# Mutating a nanobody against a Nitrospirota ATP-binding protein

The target was an ATP-binding protein from Nitrospirota, or possibly one domain of it. The site was largely helical, bordered by loops, and mixed hydrophobic side chains with charged ones.

Target sequence: MKETLLEIPSHPKYLSVVRSVIKKLCEIFNVEDSITEDLKLAVDEACTNIIRHAYRDDFTRKISIRLRVSRRRFQAIIEDDGEQTPEQALRGRDLDDVRPGGLGMHFIKKTFDEVRYERHKDINRLTLSREL

Starting nanobody: QVQLQESGGGLVQAGGSLRLSCVASGRISPYTRMVWFRQAPGKERKFVAAILGRIIDYAESVKGRFTISRDNAKNTVHLQMNSLKPEDTAVYYCHSYDRSSLASYWGKGTQVTVSS

In silico complex, binder last:
Amino acid sequence: MKETLLEIPSHPKYLSVVRSVIKKLCEIFNVEDSITEDLKLAVDEACTNIIRHAYRDDFTRKISIRLRVSRRRFQAIIEDDGEQTPEQALRGRDLDDVRPGGLGMHFIKKTFDEVRYERHKDINRLTLSREL
Amino acid sequence: QVQLQESGGGLVQAGGSLRLSCVASGRISPYTRMVWFRQAPGKERKFVAAILGRIIDYAESVKGRFTISRDNAKNTVHLQMNSLKPEDTAVYYCHSYDRSSLASYWGKGTQVTVSS
């Protein structure tokens, strides 16, 4: 599966670039528009989590995003060198117990079949996969 | 900067219905997550319902009874509350999170009181 690699500054104004690339790749592989929008929103949420929590609103850092799209599968591999996300924030909780600010991972998990978070040395890697 | 204003609260008997509205004064992008929270007296503010794009989620305690909806043309989010119970008594808050600016905004809340 071929991949498209992006590296963006850790500032929310560049999230539109990521969304545009996802849109174009999904068009190439004839992904349904509603699914394409779901994917854009969830990757957007993941990148926002990195900016806000891994980088603590430090807009001078970078986010690496690898996108692998085919007619059958979408995968995003998103990397940062910020602070590791705590295990509790990764698990998703019963929504009856969710406080303000805890909703992002829940939306990501509603969009993707697989959500894997790994830390290797100083690099955090979030892998998001969905069958199309 | 966005200002949020809730309306539609009030006193209602158990089993009744209310419709809450949250009107935003500024433009809300399609990438803005809109959420209803509620706070019962002496308790922490708790999640009720959220909408982002076409993804909608509810707290388990309100599933099947409450419906969140969004009117982007009017910058408004609604919470239709049916089959109300005394434990639904709370101040209901509208919350928006705009990822383009990383800003979040809270409304001032609207009181819902459900009598038995």

All structures, and all gains, losses and ties, were computed rather than measured. Numbering runs sequentially along each chain, without an antibody scheme. Mutations are always in the nanobody, and each round was built on and compared with the best design so far.

## Round 1: Arg54Ile, Tyr58Ser, Leu102Asn

The mutations were arginine 54 to isoleucine, tyrosine 58 to serine and leucine 102 to asparagine. In CDR2, Arg54 had touched target Ser34 and formed a salt bridge with Asp38, while Tyr58 grazed Leu95. In CDR3, Leu102 lay against target Pro12, Arg52 and Phe59.

The design ranked far worse and could not be placed reliably on the target. Losing a salt bridge and a hydrophobic contact together may have been too much.

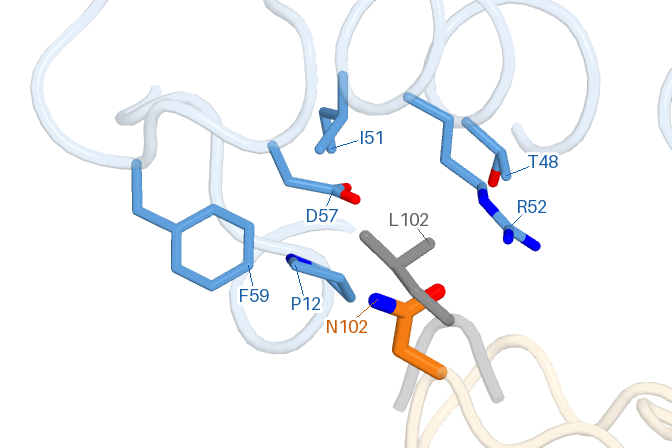
Leucine 102 to asparagine, with the old side chain gray, the new one orange, and target residues including Pro12, Arg52 and Phe59 blue. The close-ups each come from a single predicted structure, whose polar contacts are dashed; only those that persist from model to model count as bonds in the text.

## Round 2: Arg33Leu, Leu102Ile

Arginine 33 to leucine accompanied leucine 102 to isoleucine, again beside target Pro12. Arg33, in CDR1, had paired with target Glu45 and rested against Leu103 and Phe107.

This too ranked far worse, with no dependable binding geometry. Isoleucine preserved hydrophobicity, so the lost salt bridge was the likelier cause, though altered branching could also have mattered.

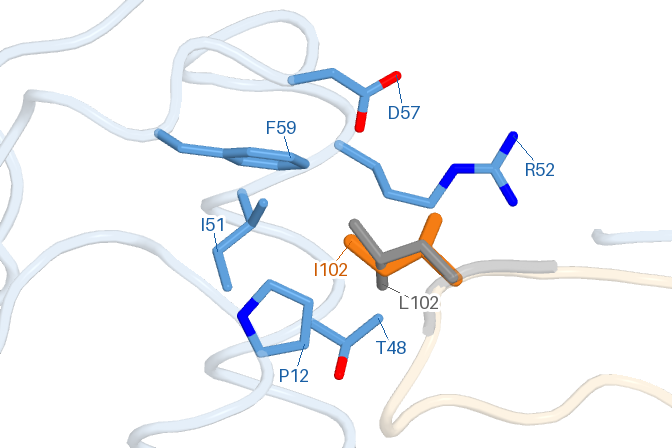
Leucine 102 to isoleucine near target Pro12, Arg52 and Phe59.

## Round 3: Tyr58Arg, Leu102Tyr

Tyrosine 58 to arginine changed a marginal contact with target Leu95, and leucine 102 to tyrosine enlarged the residue facing Pro12, Arg52 and Phe59.

The pair ranked worse. Arg58 remained marginal. Tyr102 kept target Pro12 and Arg52, exchanged Phe59 for Thr48, Ile51 and Asp57, and hydrogen-bonded to the Thr48 backbone. A ring evidently fitted, and the contacts did not explain the decline.

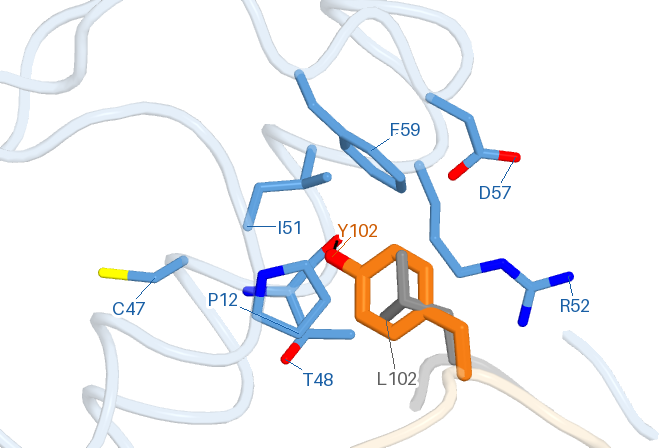
Leucine 102 to tyrosine among target Pro12, Thr48, Ile51, Arg52 and Asp57.

## Round 4: Gly53Lys, Leu102Arg

Glycine 53 to lysine added a side chain where the nanobody had just brushed target Leu41. Leucine 102 to arginine changed the contact with Pro12, Arg52 and Phe59.

The result ranked far worse, and its placement was uncertain. Arg102 might have been repelled by target Arg52, or Lys53 might have distorted CDR2.

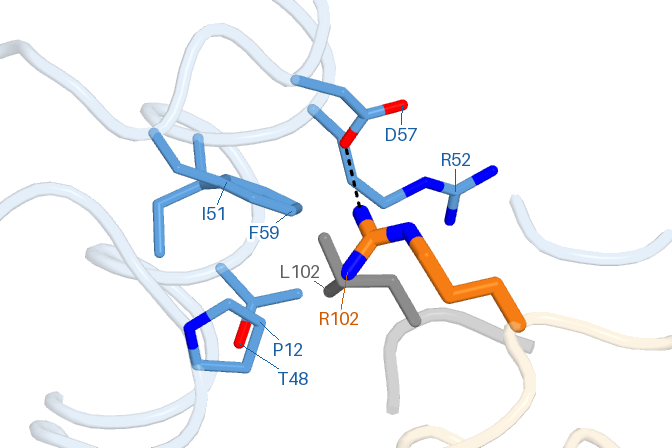
Leucine 102 to arginine beside target Pro12, Arg52 and Phe59.

## Round 5: Arg33Ile, Ile55His, Leu102Tyr

This round combined arginine 33 to isoleucine, isoleucine 55 to histidine and leucine 102 to tyrosine. The old residues had respectively paired with target Glu45, leaned on Phe107 and Lys110, and covered the Pro12 patch.

It ranked far worse, yielding no trustworthy complex. Since Tyr102 had allowed a complex in round 3, suspicion fell on positions 33 and 55.

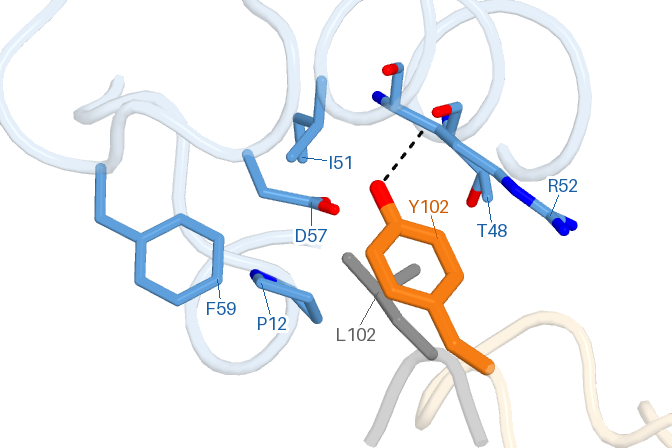
Leucine 102 to tyrosine, shown with target Pro12, Thr48, Ile51 and Arg52.

## Round 6: Ala59Lys, Leu102Asp

Alanine 59 to lysine altered a contact with target Asp96, and leucine 102 to aspartate altered the one with Pro12, Arg52 and Phe59.

Again the design ranked far worse, without a credible docking. Both new charges had opposite charges nearby, but perhaps these could not repay the cost of shedding water. The starting nanobody remained the best design so far.

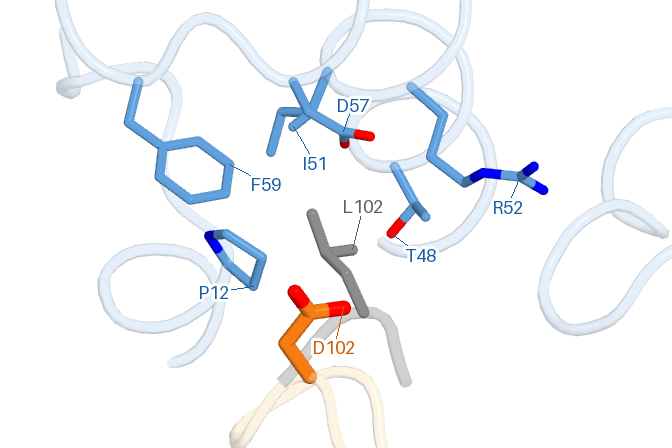
Leucine 102 to aspartate near target Pro12, Arg52 and Phe59.

## Round 7: Ile56Thr, Arg99Leu

Isoleucine 56 to threonine came with arginine 99 to leucine. Ile56 had skimmed target Lys110, while Arg99 had formed salt bridges with Asp44 and Glu45 and touched Thr48.

The design ranked far better, and both mutations were carried forward. Leu99 retained those neighbours without the salt bridges, and the Thr56 backbone hydrogen-bonded to target Lys110. Nanobody Leu52 also reached target Glu45, and Leu102 reached Thr48. A compact side chain at 99 may have let the surfaces settle together, although neither mutation was tested alone.

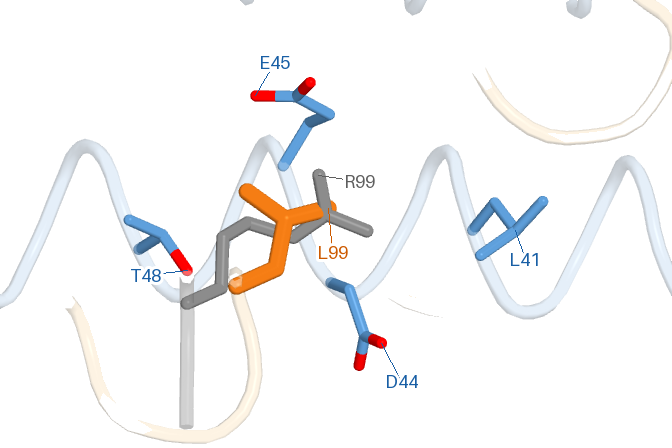
Arginine 99 to leucine against target Asp44, Glu45 and Thr48.

## Round 8: Leu99Phe, Ser101Gln

Leucine 99 to phenylalanine changed the residue lying across target Asp44, Glu45 and Thr48. Serine 101 to glutamine changed one at the fringe of Pro12.

These ranked worse. Phe99 kept only target Thr48, Gln101 found no stable partner, and Leu102 lost Thr48. The rigid ring probably matched this stretch of helix less well than leucine.

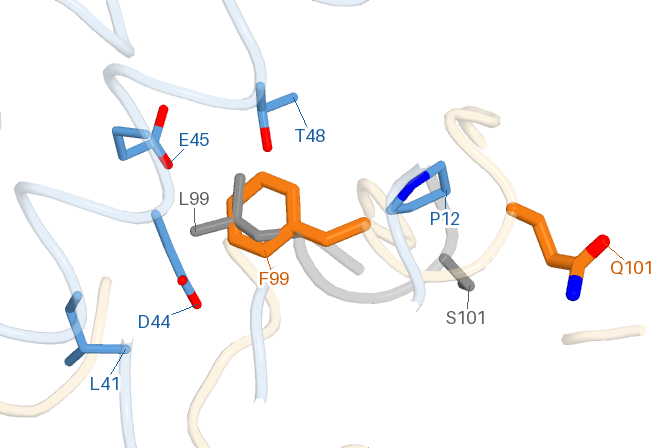
Leucine 99 to phenylalanine and serine 101 to glutamine, with target Pro12, Asp44, Glu45 and Thr48.

## Round 9: Pro30Leu, Tyr31Pro

In CDR1 the mutations were proline 30 to leucine and tyrosine 31 to proline. Pro30 had grazed target Leu41, and Tyr31 had rested on Arg19 and Leu41.

The variant ranked worse. Pro31 kept tyrosine's partners, Leu30 only brushed target Arg19, and nanobody Arg54 came near the like-charged target Arg130. Moving the proline may have changed the loop's preferred shape.

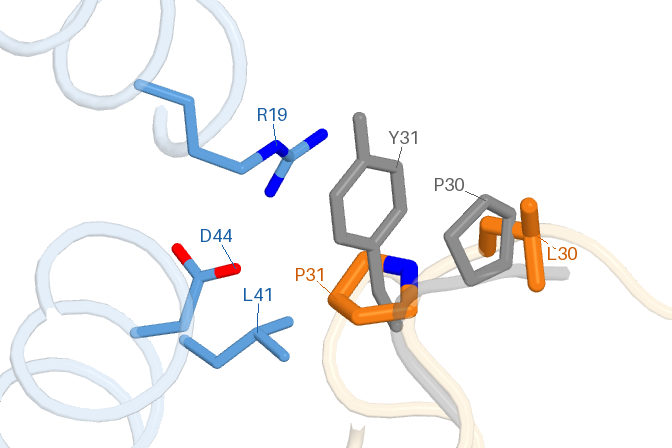
Proline 30 to leucine and tyrosine 31 to proline near target Arg19 and Leu41.

## Round 10: Tyr31Pro, Tyr97Phe

Tyrosine 31 to proline, facing target Arg19 and Leu41, was now paired with tyrosine 97 to phenylalanine. Tyr97 had touched target Thr48 and hydrogen-bonded to Arg52.

The ranking was essentially unchanged, and neither mutation was kept. Pro31 made only glancing contacts, and Leu99 lost target Thr48. Phe97 stayed on Thr48, suggesting that the hydroxyl was dispensable.

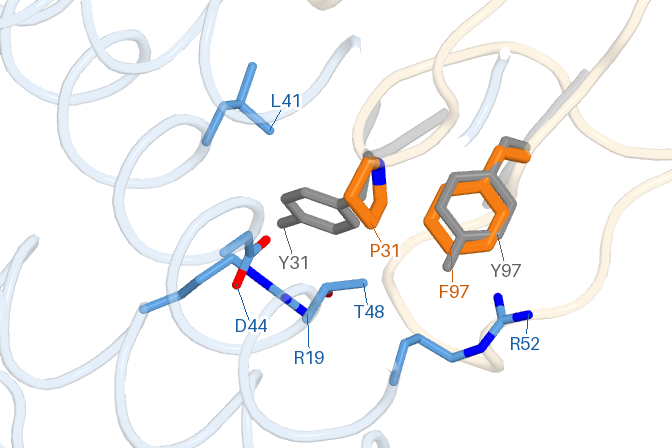
Tyrosine 31 to proline and tyrosine 97 to phenylalanine, with target Arg19, Leu41, Thr48 and Arg52.

## Round 11: Tyr31Thr, Tyr97Phe, Ser104Glu

Tyrosine 31 to threonine and tyrosine 97 to phenylalanine revisited the contacts with target Arg19 and Leu41, and with Thr48 and Arg52. Serine 104 to glutamate changed a CDR3 residue with no lasting partner.

The trio ranked better and became the best design so far. Thr31 held target Arg19 and Leu41, Phe97 held Thr48, and Glu104 skimmed Pro100, which nanobody His95 now contacted. Comparison with round 10 pointed to Thr31, Glu104 or both.

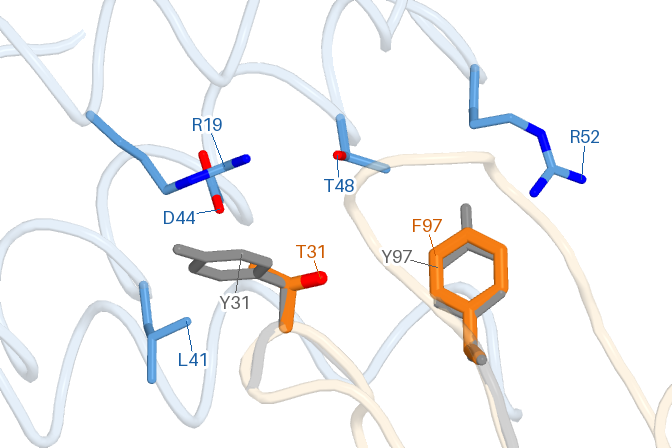
Tyrosine 31 to threonine and tyrosine 97 to phenylalanine, with target Arg19, Leu41, Thr48 and Arg52.

## Round 12: Ala59Gly, Ser101Gly

Alanine 59 to glycine and serine 101 to glycine trimmed residues that had lightly touched target Leu95 and Pro12, respectively.

The design ranked far worse. Gly59 grazed target Asp96 and Gly101 still grazed Pro12, so contacts offered little explanation. Added backbone flexibility was one possibility.

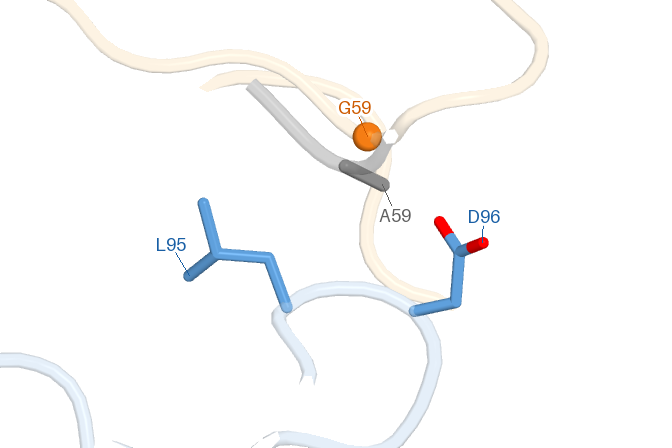
Alanine 59 to glycine beside target Leu95 and Asp96.

## Round 13: Asp57Leu, Leu102Phe

Aspartate 57 to leucine removed a hydrogen bond to target His106 and a salt bridge with Lys110. Leucine 102 to phenylalanine changed the residue against Pro12, Arg52 and Phe59.

Together they ranked better and were carried forward. Leu57 lay against target His106, Phe107 and Lys110. Phe102 kept Pro12 and Arg52 and traded Phe59 for Thr48 and Ile51. Broader nonpolar contact at either position may have outweighed the lost polar bonds. Unlike tyrosine, phenylalanine had no hydroxyl to accommodate, but different accompanying mutations clouded that comparison.

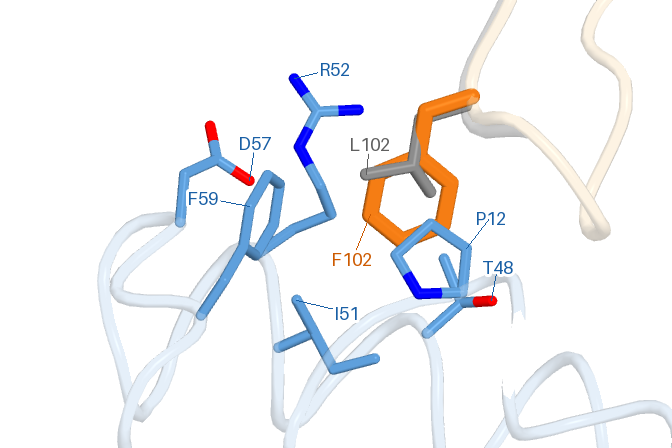
Leucine 102 to phenylalanine among target Pro12, Thr48, Ile51 and Arg52.

## Round 14: Arg54His, Leu99Met

Arginine 54 to histidine came with leucine 99 to methionine. Arg54 had touched target Ser34 and paired with Asp38, close to Arg130, while Leu99 spanned Asp44, Glu45 and Thr48.

The design ranked about level and was not adopted. His54 hydrogen-bonded to target Asp38 and the Ser34 backbone, while Met99 let go of Thr48. The changes may have offset each other, or both been neutral.

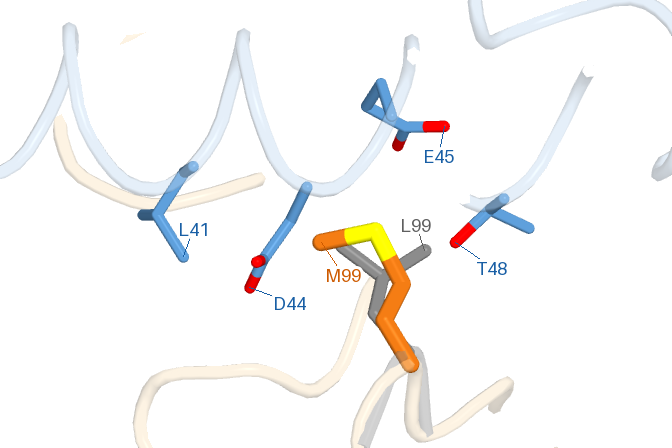
Leucine 99 to methionine near target Asp44, Glu45 and Thr48.

## Round 15: Gly53Leu, Phe97Gln

Glycine 53 to leucine added bulk at the edge of target Leu41, and phenylalanine 97 to glutamine removed the ring from Thr48.

This pair ranked far worse. Leu53 reached target Glu37 and Leu41, but Gln97 merely brushed Arg52 and Pro100. Nanobody His95 lost target Pro100, and Leu99 lost Asp44 and Thr48. The ring may have supported CDR3, or bulk at 53 may have shifted the nanobody.

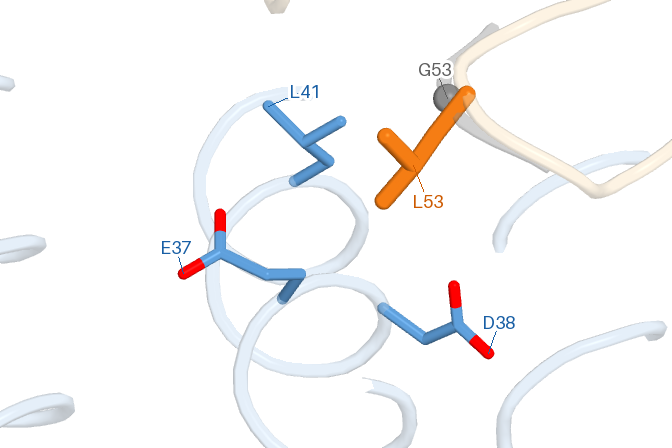
Glycine 53 to leucine beside target Glu37, Asp38 and Leu41.

## The resulting nanobody

The best design overall came from round 13 and carried Thr31, Thr56, Leu57, Phe97, Leu99, Phe102 and Glu104. It ranked far better than the start, with a confidently predicted interface.

Final sequence: QVQLQESGGGLVQAGGSLRLSCVASGRISPTTRMVWFRQAPGKERKFVAAILGRITLYAESVKGRFTISRDNAKNTVHLQMNSLKPEDTAVYYCHSFDLSSFAEYWGKGTQVTVSS

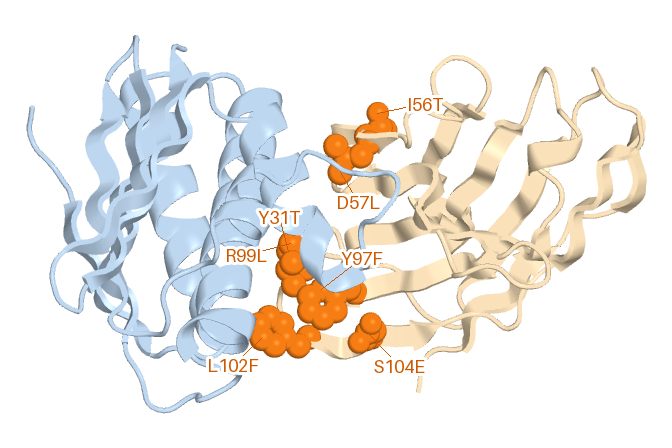
The final complex, with the target pale blue, the nanobody pale orange and the mutated side chains as orange spheres.

## What this target wants

The predictions favored nonpolar side chains, even beside charged target residues. In CDR3, that meant an aromatic ring at 97 and leucine at 99 along the helix bearing target Thr48, with phenylalanine at 102 against Pro12, Ile51 and Arg52. Nanobody Ala50, Leu52, Ile55 and Leu57 surrounded target Phe107. Val35 and Phe47 covered target Leu103, and Phe37, His95 and Trp106 met Pro100, although these five were never varied.

The favored designs also kept Arg33 paired with target Glu45, and arginine or histidine at 54 facing Asp38. Threonine sufficed at 31, against target Arg19 and Leu41.

The predictions disfavored designs that lost Arg33, put asparagine or a charge at 102, added bulk at 53, placed a ring at 99 or glutamine at 97, or introduced glycines at 59 and 101. Since mutations always came in combination, each of these preferences remained an inference.